The target is L-rhamnose 1-epimerase from Streptomyces.

Target sequence: MSTVPEQPSSPATRDASPGADAPRTVRRFASVIRLRPEKEAEYRALHADAWPQVLATLKRARIGNYSIFLRDGLLFSYLEYDGEDYDADQALIAADPTTQRWWELTDPCQQPVESAAAGESWAPAEEVFHLD

Starting minibinder sequence: SGILKLRARQYYNLYVAFRKIGNERLAAQAQRLIELFAADTEESKRELDELYREFQRLIVARLPYYERELDKVSPSFARPVRQIAEAAQ

Predicted complex (target, then binder):
């Protein structure tokens, strides 16, 4: 499970005004990356049996409803985040040694899309519609 | 604050890149920076600031070399190194 989409760090945190009407503060993140065609079987096998410690780290980082979809050689991720400090929680994920070993297996299966910023893996996608 | 805010994943990419070109010092610093971001305490914030400045100074001191060597590993790794050096202005 590729676990750290590259996201712009700021829009969701500056827009929510939860104090005015105490709504739930769930932020939604979608991203895209290319799946190398010769690696599809390996990628599917890895995610069919994702490592429990990687999953536990994601939950500790307040990530939920995390899905990865595959179509036409593209991987689309969706996740929800309900924590208070997204950057710090992303750093928790990146600091986990088991997650780093997991990325050593998943990164070779993936290729950033052409429009990804330099140094990005997953490219963030803009939310253009939402219904609760 | 003068600390360039790279996403934590980008520091991991630098850790991998510096390991691949055999720079154990910068690789260890990149890994430590990730850990300090995650810790988010008063002590870790002070250590973070000190370590980031040293990391930046070391990169700036040999920027053309690191850009060339990191580009050989992956073309996408050289840009974050340049961004760190440019933030030293």
């Amino acid at each position: 499970m590729s676990t750290v989409p590259e996201q712009p760090s700021s829009p969701a945190t500056r827009d929510a005004s939860p104090g005015a009407d105490a709504p739930r503060t769930v932020r939604r993140f979608a991203s895209v990356i290319r799946l190398r065609p010769e690696k599809e079987a390996e990628y599917r096998a890895l995610h069919a049996d994702a490592w429990p410690q990687v999953l536990a780290t994601l939950k500790r980082a307040r990530i939920g409803n995390y899905s990865i979809f595959l179509r036409d050689g593209l991987l689309f991720s969706y996740l929800e985040y309900d924590g208070e400090d997204y950057d710090a929680d992303q750093a928790l994920i990146a600091a986990d040694p088991t997650t780093q070993r997991w990325w050593e297996l998943t990164d070779p299966c993936q290729q950033p899309v052409e429009s990804a910023a330099a140094g990005e893996s997953w490219a963030p996608a803009e939310e253009v519609f939402h219904l609760d | 604050s003068g600390i360039l805010k790279l996403r934590a994943r980008q520091y991991y990419n630098l850790y991998v890149a510096f390991r691949k070109i055999g720079n154990e010092r910068l690789a260890a610093q990149a890994q430590r920076l990730i850990e300090l971001f995650a810790a988010d305490t008063e002590e870790s914030k002070r250590e973070l600031d000190e370590l980031y400045r040293e990391f930046q100074r070391l990169i700036v001191a040999r920027l053309p070399y690191y850009e060339r060597e990191l580009d050989k590993v992956s073309p996408s790794f050289a840009r974050p190194v340049r961004q760190i050096a440019e933030a030293a202005q």

All structures and binding outcomes here are computed, not measured.

The first mutant changes Y to M at position 15, in binder helix 1, where tyrosine only grazes target Q100. The predicted consequence for complex formation is a gain, and this becomes the baseline. Methionine also just grazes Q100, while binder Q10 gains a hydrogen bond to the backbone of target A118, so the benefit may be indirect.

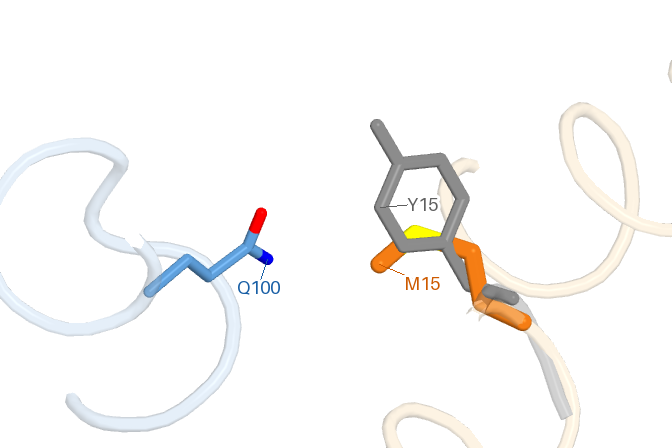
Y to M at position 15 beside target Q100, with the old side chain gray, the new one orange and target residues blue. In every panel, a dashed line is a polar contact in that particular model; the text goes by what most predictions agree on, which may be fewer bonds.

Replacing M with N at position 15 alters the same marginal contact with target Q100. Relative to the baseline, the modelled association weakens, so methionine stays. Asparagine makes no lasting contact, and binder Q10 loses its hydrogen bond. A short polar side chain may support this helix less well.

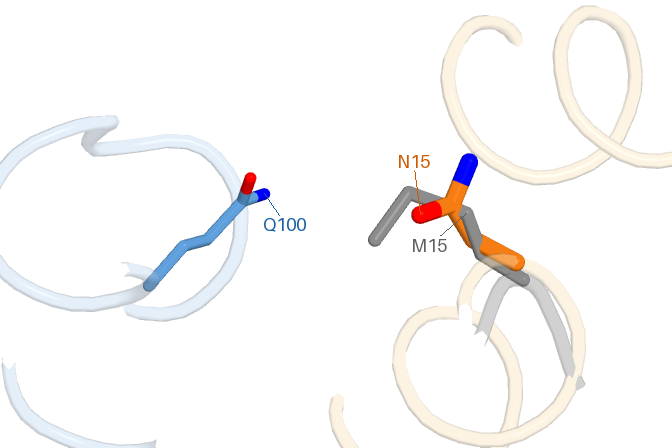
M to N at position 15, beside target Q100.

D to N at position 40 changes a binder loop residue that has no stable contact but starts out near target D85. According to the prediction, this mutant binds better, and it becomes the baseline. Asparagine hydrogen-bonds to target D85 and rests against A88, while binder F37 picks up contact with target D87 and A91. Removing the negative charge probably relieves repulsion from this acidic patch.

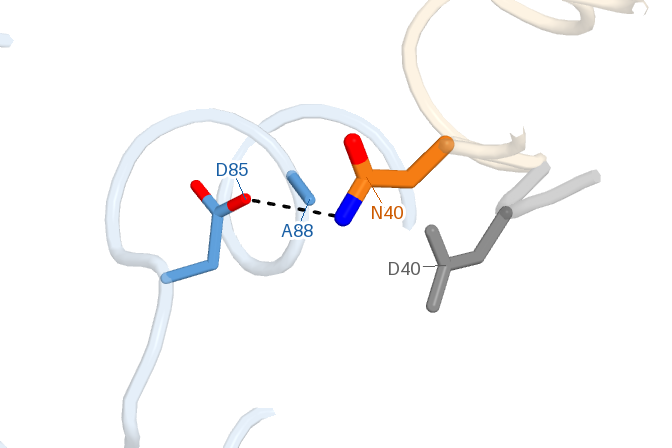
D to N at position 40, with target D85 and A88.

The next replacement is I to L at position 34, in binder helix 2, where isoleucine lies against target A94 and A95. The predicted hold is looser, and isoleucine is retained. Leucine reaches the same alanines, but binder Q31 loses its hydrogen bond to target Q100, and binder A38 loses contact with target L92. The different branching may shift how the helix sits.

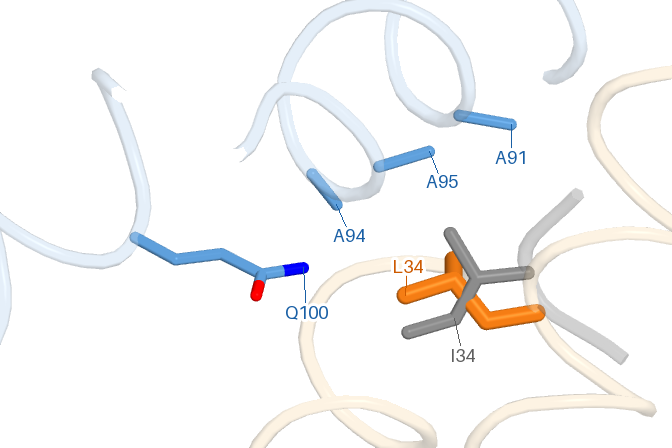
I to L at position 34, with target A91, A94, A95 and Q100.

R to Y at position 9 replaces a helix 1 arginine that contacts target E6 and W103, forms a salt bridge with D107 and hydrogen-bonds to S121. The computed effect is to weaken binding, so arginine stays. Tyrosine keeps only the W103 contact, suggesting that an aromatic ring cannot make up for the lost charged and polar interactions.

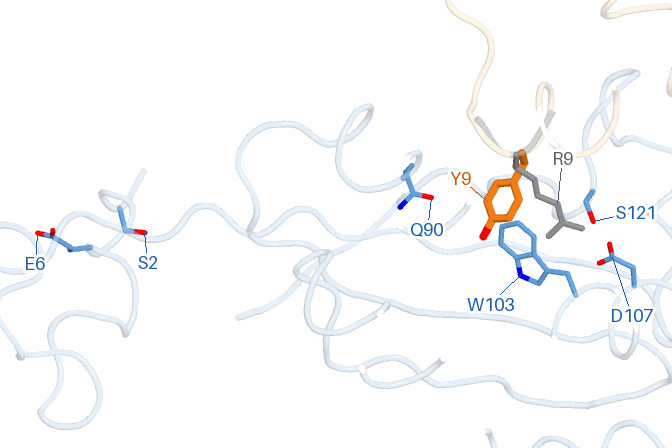
R to Y at position 9, with target E6, W103, D107 and S121.

A to L at position 8 enlarges a helix 1 residue that sits against target A91. Predicted binding moves sharply downward from the baseline, and the replacement is dropped. The binder can no longer be placed reliably on the target. With no contacts to inspect, crowding by the larger side chain is only a plausible explanation.

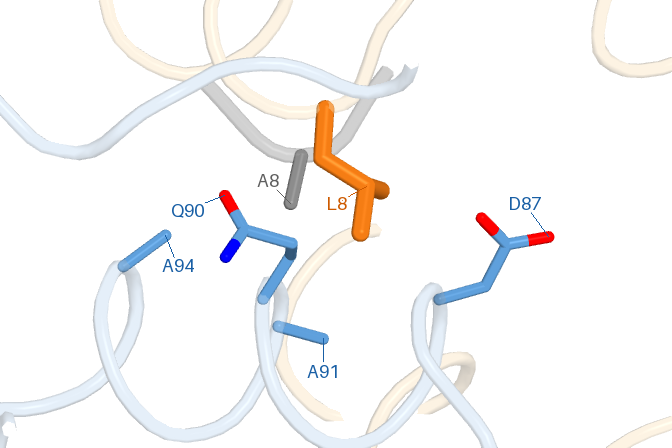
A to L at position 8, with target D87, Q90, A91 and A94.

M to K at position 15 puts a charge where methionine brushes target Q100. This makes essentially no difference to predicted complex formation, and methionine remains. Lysine hydrogen-bonds to Q100, and binder R79 to the backbone of target A116, without evident benefit. Across the residues tried here, a long, flexible side chain seems to matter more than a direct bond.

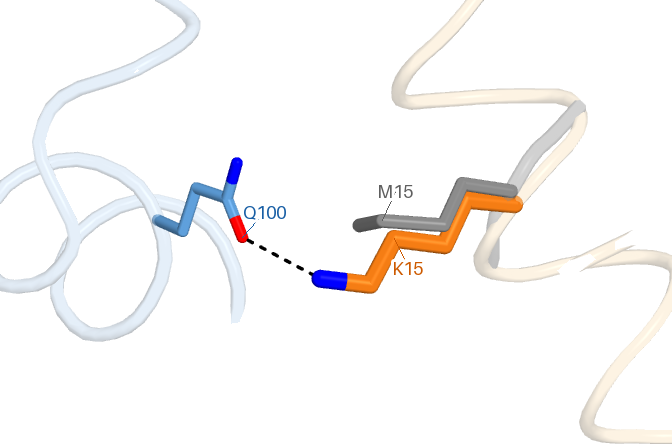
M to K at position 15, beside target Q100.

A to K at position 8 swaps the methyl group facing target A91 for a long, charged side chain. The modelled association is far weaker than the baseline's, so alanine stays. Again no reliable bound arrangement emerges. Since leucine and lysine differ in chemistry but fare alike, size is the likely problem.

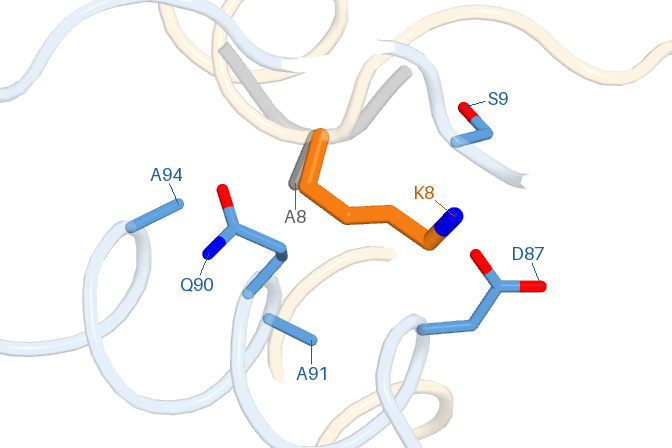
A to K at position 8, with target D87, Q90, A91 and A94.

F to N at position 77 removes a ring in binder helix 5 that only skims target S121. The mutant is predicted to bind about as well as the baseline and is not carried forward. Asparagine finds no steady partner, and the ring apparently contributes little in this design.

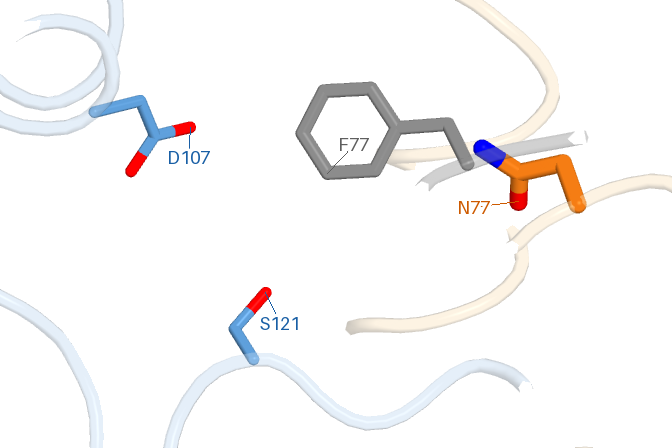
F to N at position 77, with target D107 and S121.

Also in helix 5, P to L at position 80 replaces a proline lying against target G119. The predicted hold is much tighter, making this the baseline. Leucine covers target A118 and G119. Binder S76 gains a hydrogen bond to the G119 backbone and binder F77 settles against the same glycine, though binder R79 eases away from A118. Leucine probably offers more nonpolar surface, and removing proline may let the helix fit the target loop more closely.

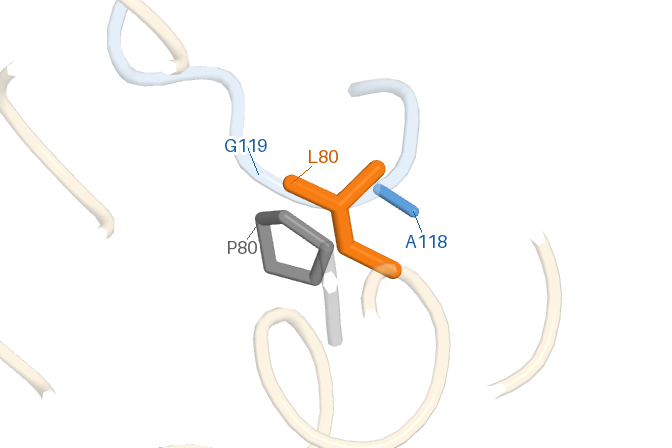
P to L at position 80, with target A118 and G119.

I to S at position 34 puts a small polar residue where isoleucine meets target A94 and A95. This greatly weakens computed binding and is set aside. The binder's placement becomes too uncertain to assign contacts. Together with the leucine mutant, it suggests that these alanines need a nonpolar partner of a particular shape.

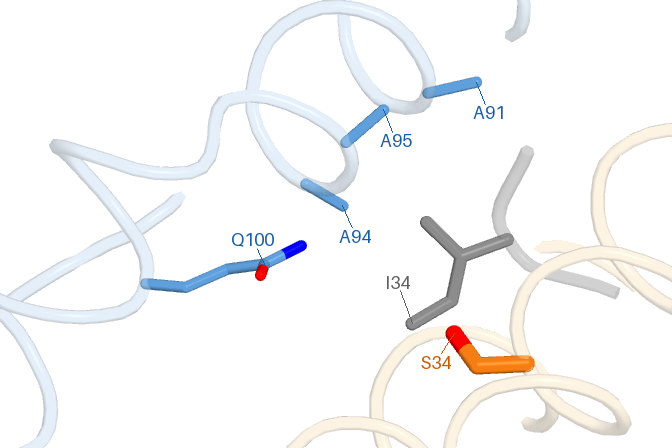
I to S at position 34, with target A91, A94, A95 and Q100.

R to H at position 7 changes a binder loop arginine that lies along target E6 and E120 and forms a salt bridge with the latter. Modelled binding moves neither clearly up nor down, and the baseline stands. Histidine keeps only the E6 contact, so the salt bridge appears dispensable. Elsewhere, binder N40 recovers its hydrogen bond to target D85, absent from the current baseline, and binder L80 loses contact with target G119.

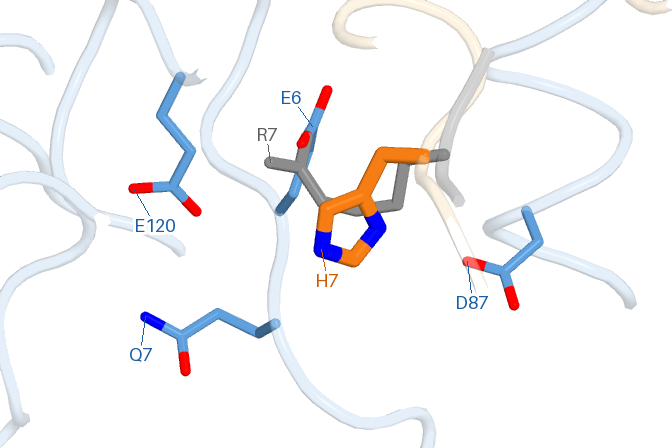
R to H at position 7, with target E6, Q7, D87 and E120.

R to K at position 7 preserves the positive charge beside target E6 and E120. The predicted consequence is no real difference, so arginine remains. Lysine keeps the E120 salt bridge but not the E6 contact, and binder N40 and L80 respond as they do with histidine. The position seems to tolerate different ways of meeting the target.

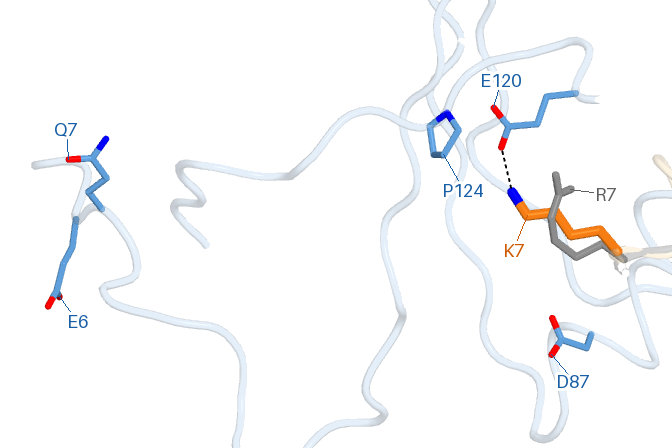
R to K at position 7, with target E6, Q7, D87 and E120.

A to L at position 38 adds bulk where binder helix 2 meets target A91 and L92. Relative to the baseline, the predicted association weakens greatly, and alanine is kept. Leucine touches the same residues and binder N40 bonds to target D85, but binder R7 loses its salt bridge to target E120 and binder Q31 its hydrogen bond to target Q100. The larger side chain may wedge the surfaces apart.

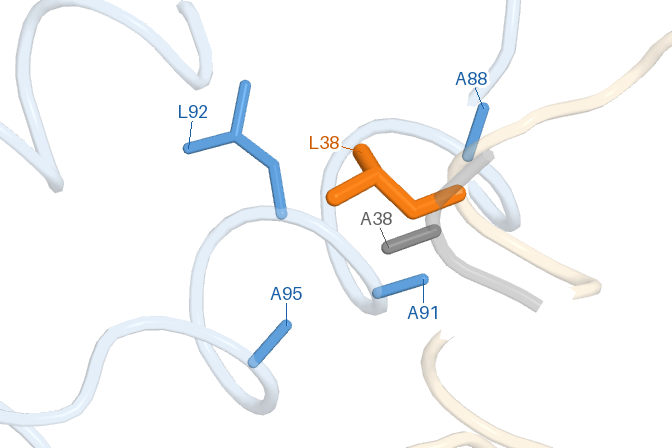
A to L at position 38, with target A88, A91, L92 and A95.

R to N at position 79 shortens a helix 5 residue in glancing contact with target A116 and A118. According to the prediction, the mutant binds much like the baseline, which is retained. Asparagine still brushes A118, consistent with a peripheral position where neither length nor charge matters much.

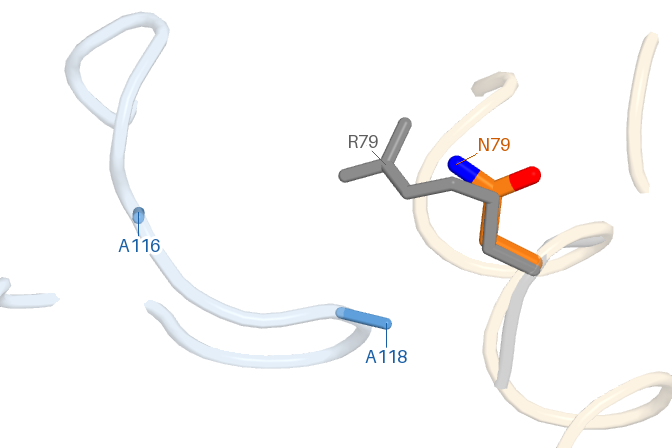
R to N at position 79, with target A116 and A118.

N to E at position 13 replaces a helix 1 asparagine that hydrogen-bonds to target S121 and the backbone of G119. The expected hold is looser, so asparagine stays. Glutamate hardly reaches either residue, and binder R7 and Q10 lose their bonds to target E120 and A118, respectively. Glutamate's side chain cannot donate hydrogen bonds, and nearby target acids probably repel it.

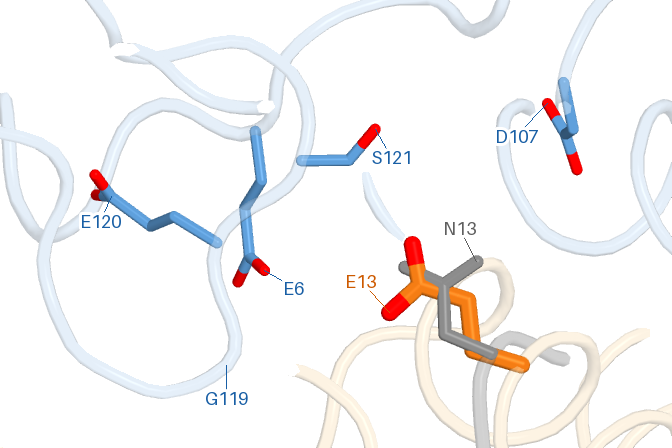
N to E at position 13, with target D107, G119, E120 and S121.

R to T at position 7 removes both length and charge from the residue contacting target E6 and E120. This leaves predicted binding about as it is, and the baseline is unchanged. Threonine makes only faint contact with E120, further evidence that this salt bridge contributes little.

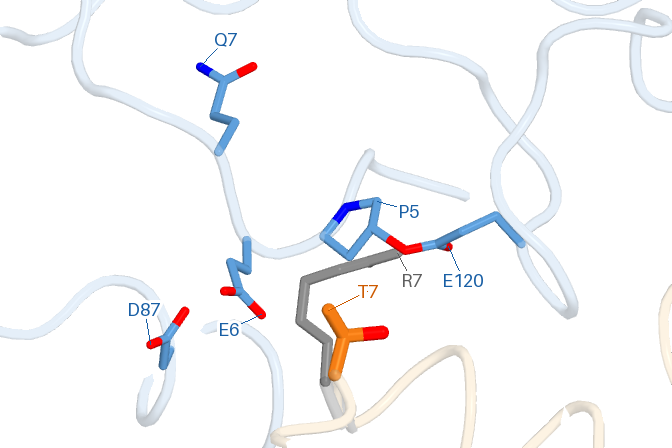
R to T at position 7, with target E6, Q7, D87 and E120.

Y to T at position 12 replaces a helix 1 tyrosine that rests on target Q100 and W103 and hydrogen-bonds to the Q100 backbone. Computed binding falls far below the baseline, so tyrosine is kept. Threonine touches only W103, and binder A38 loses contact with target L92, although binder N40 bonds to target D85. Threonine is probably too short to span the site.

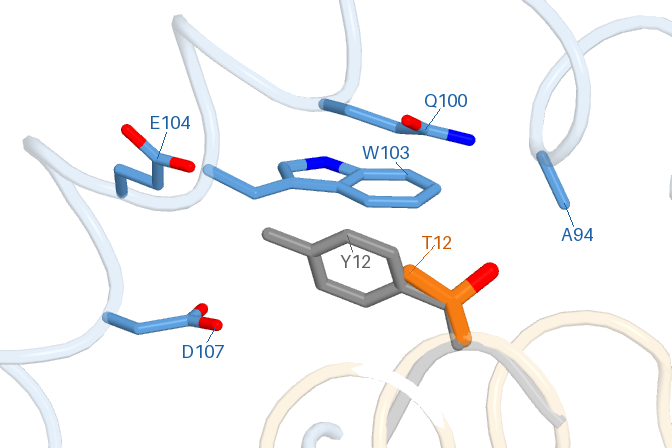
Y to T at position 12, with target Q100, W103 and E104.

R to K at position 9 changes the residue that contacts target E6 and W103 and pairs with D107. Predicted complex formation is about the same, and arginine remains. Lysine keeps the W103 contact and D107 salt bridge and adds a hydrogen bond to target S121. Binder N40 bonds to target D85, while binder L80 loses target G119. Set beside the tyrosine mutant, this suggests that a positive charge on a long side chain is what counts.

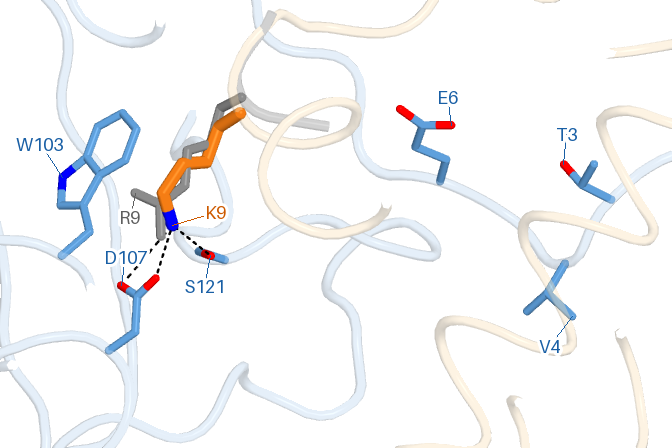
R to K at position 9, with target E6, W103, D107 and S121.

The best design overall combines Y to M at position 15, D to N at position 40 and P to L at position 80, and is predicted to bind far better than the start.

Final sequence: SGILKLRARQYYNLMVAFRKIGNERLAAQAQRLIELFAANTEESKRELDELYREFQRLIVARLPYYERELDKVSPSFARLVRQIAEAAQ

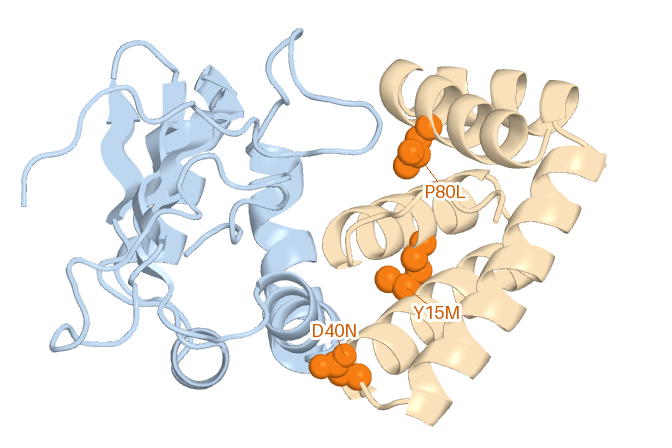
The final complex, with the target pale blue, the binder pale orange and the side chains that differ from the start as orange spheres.

The predictions favor a close nonpolar fit along target A91 to A95, with alanine at binder positions 8 and 38 and isoleucine at 34. Facing target Q100, W103 and D107, they favor tyrosine at position 12 and arginine or lysine at 9. The target loop from A118 to S121 is best served, among the residues tried, by leucine at position 80 and a hydrogen-bonding asparagine at 13. Neutral asparagine suits position 40, and methionine or lysine suits 15. Positions 7 and 79 tolerate the replacements tried, as does 77, though it is tested only before leucine at 80 brings it against the target.

For predicted binding, the main things to avoid are bulk at positions 8 and 38, small polar residues at 12 and 34, and proline at 80. Smaller but clear penalties come with negative charge at 13 or 40, tyrosine in place of the positive charge at 9, leucine at 34, and tyrosine or asparagine at 15.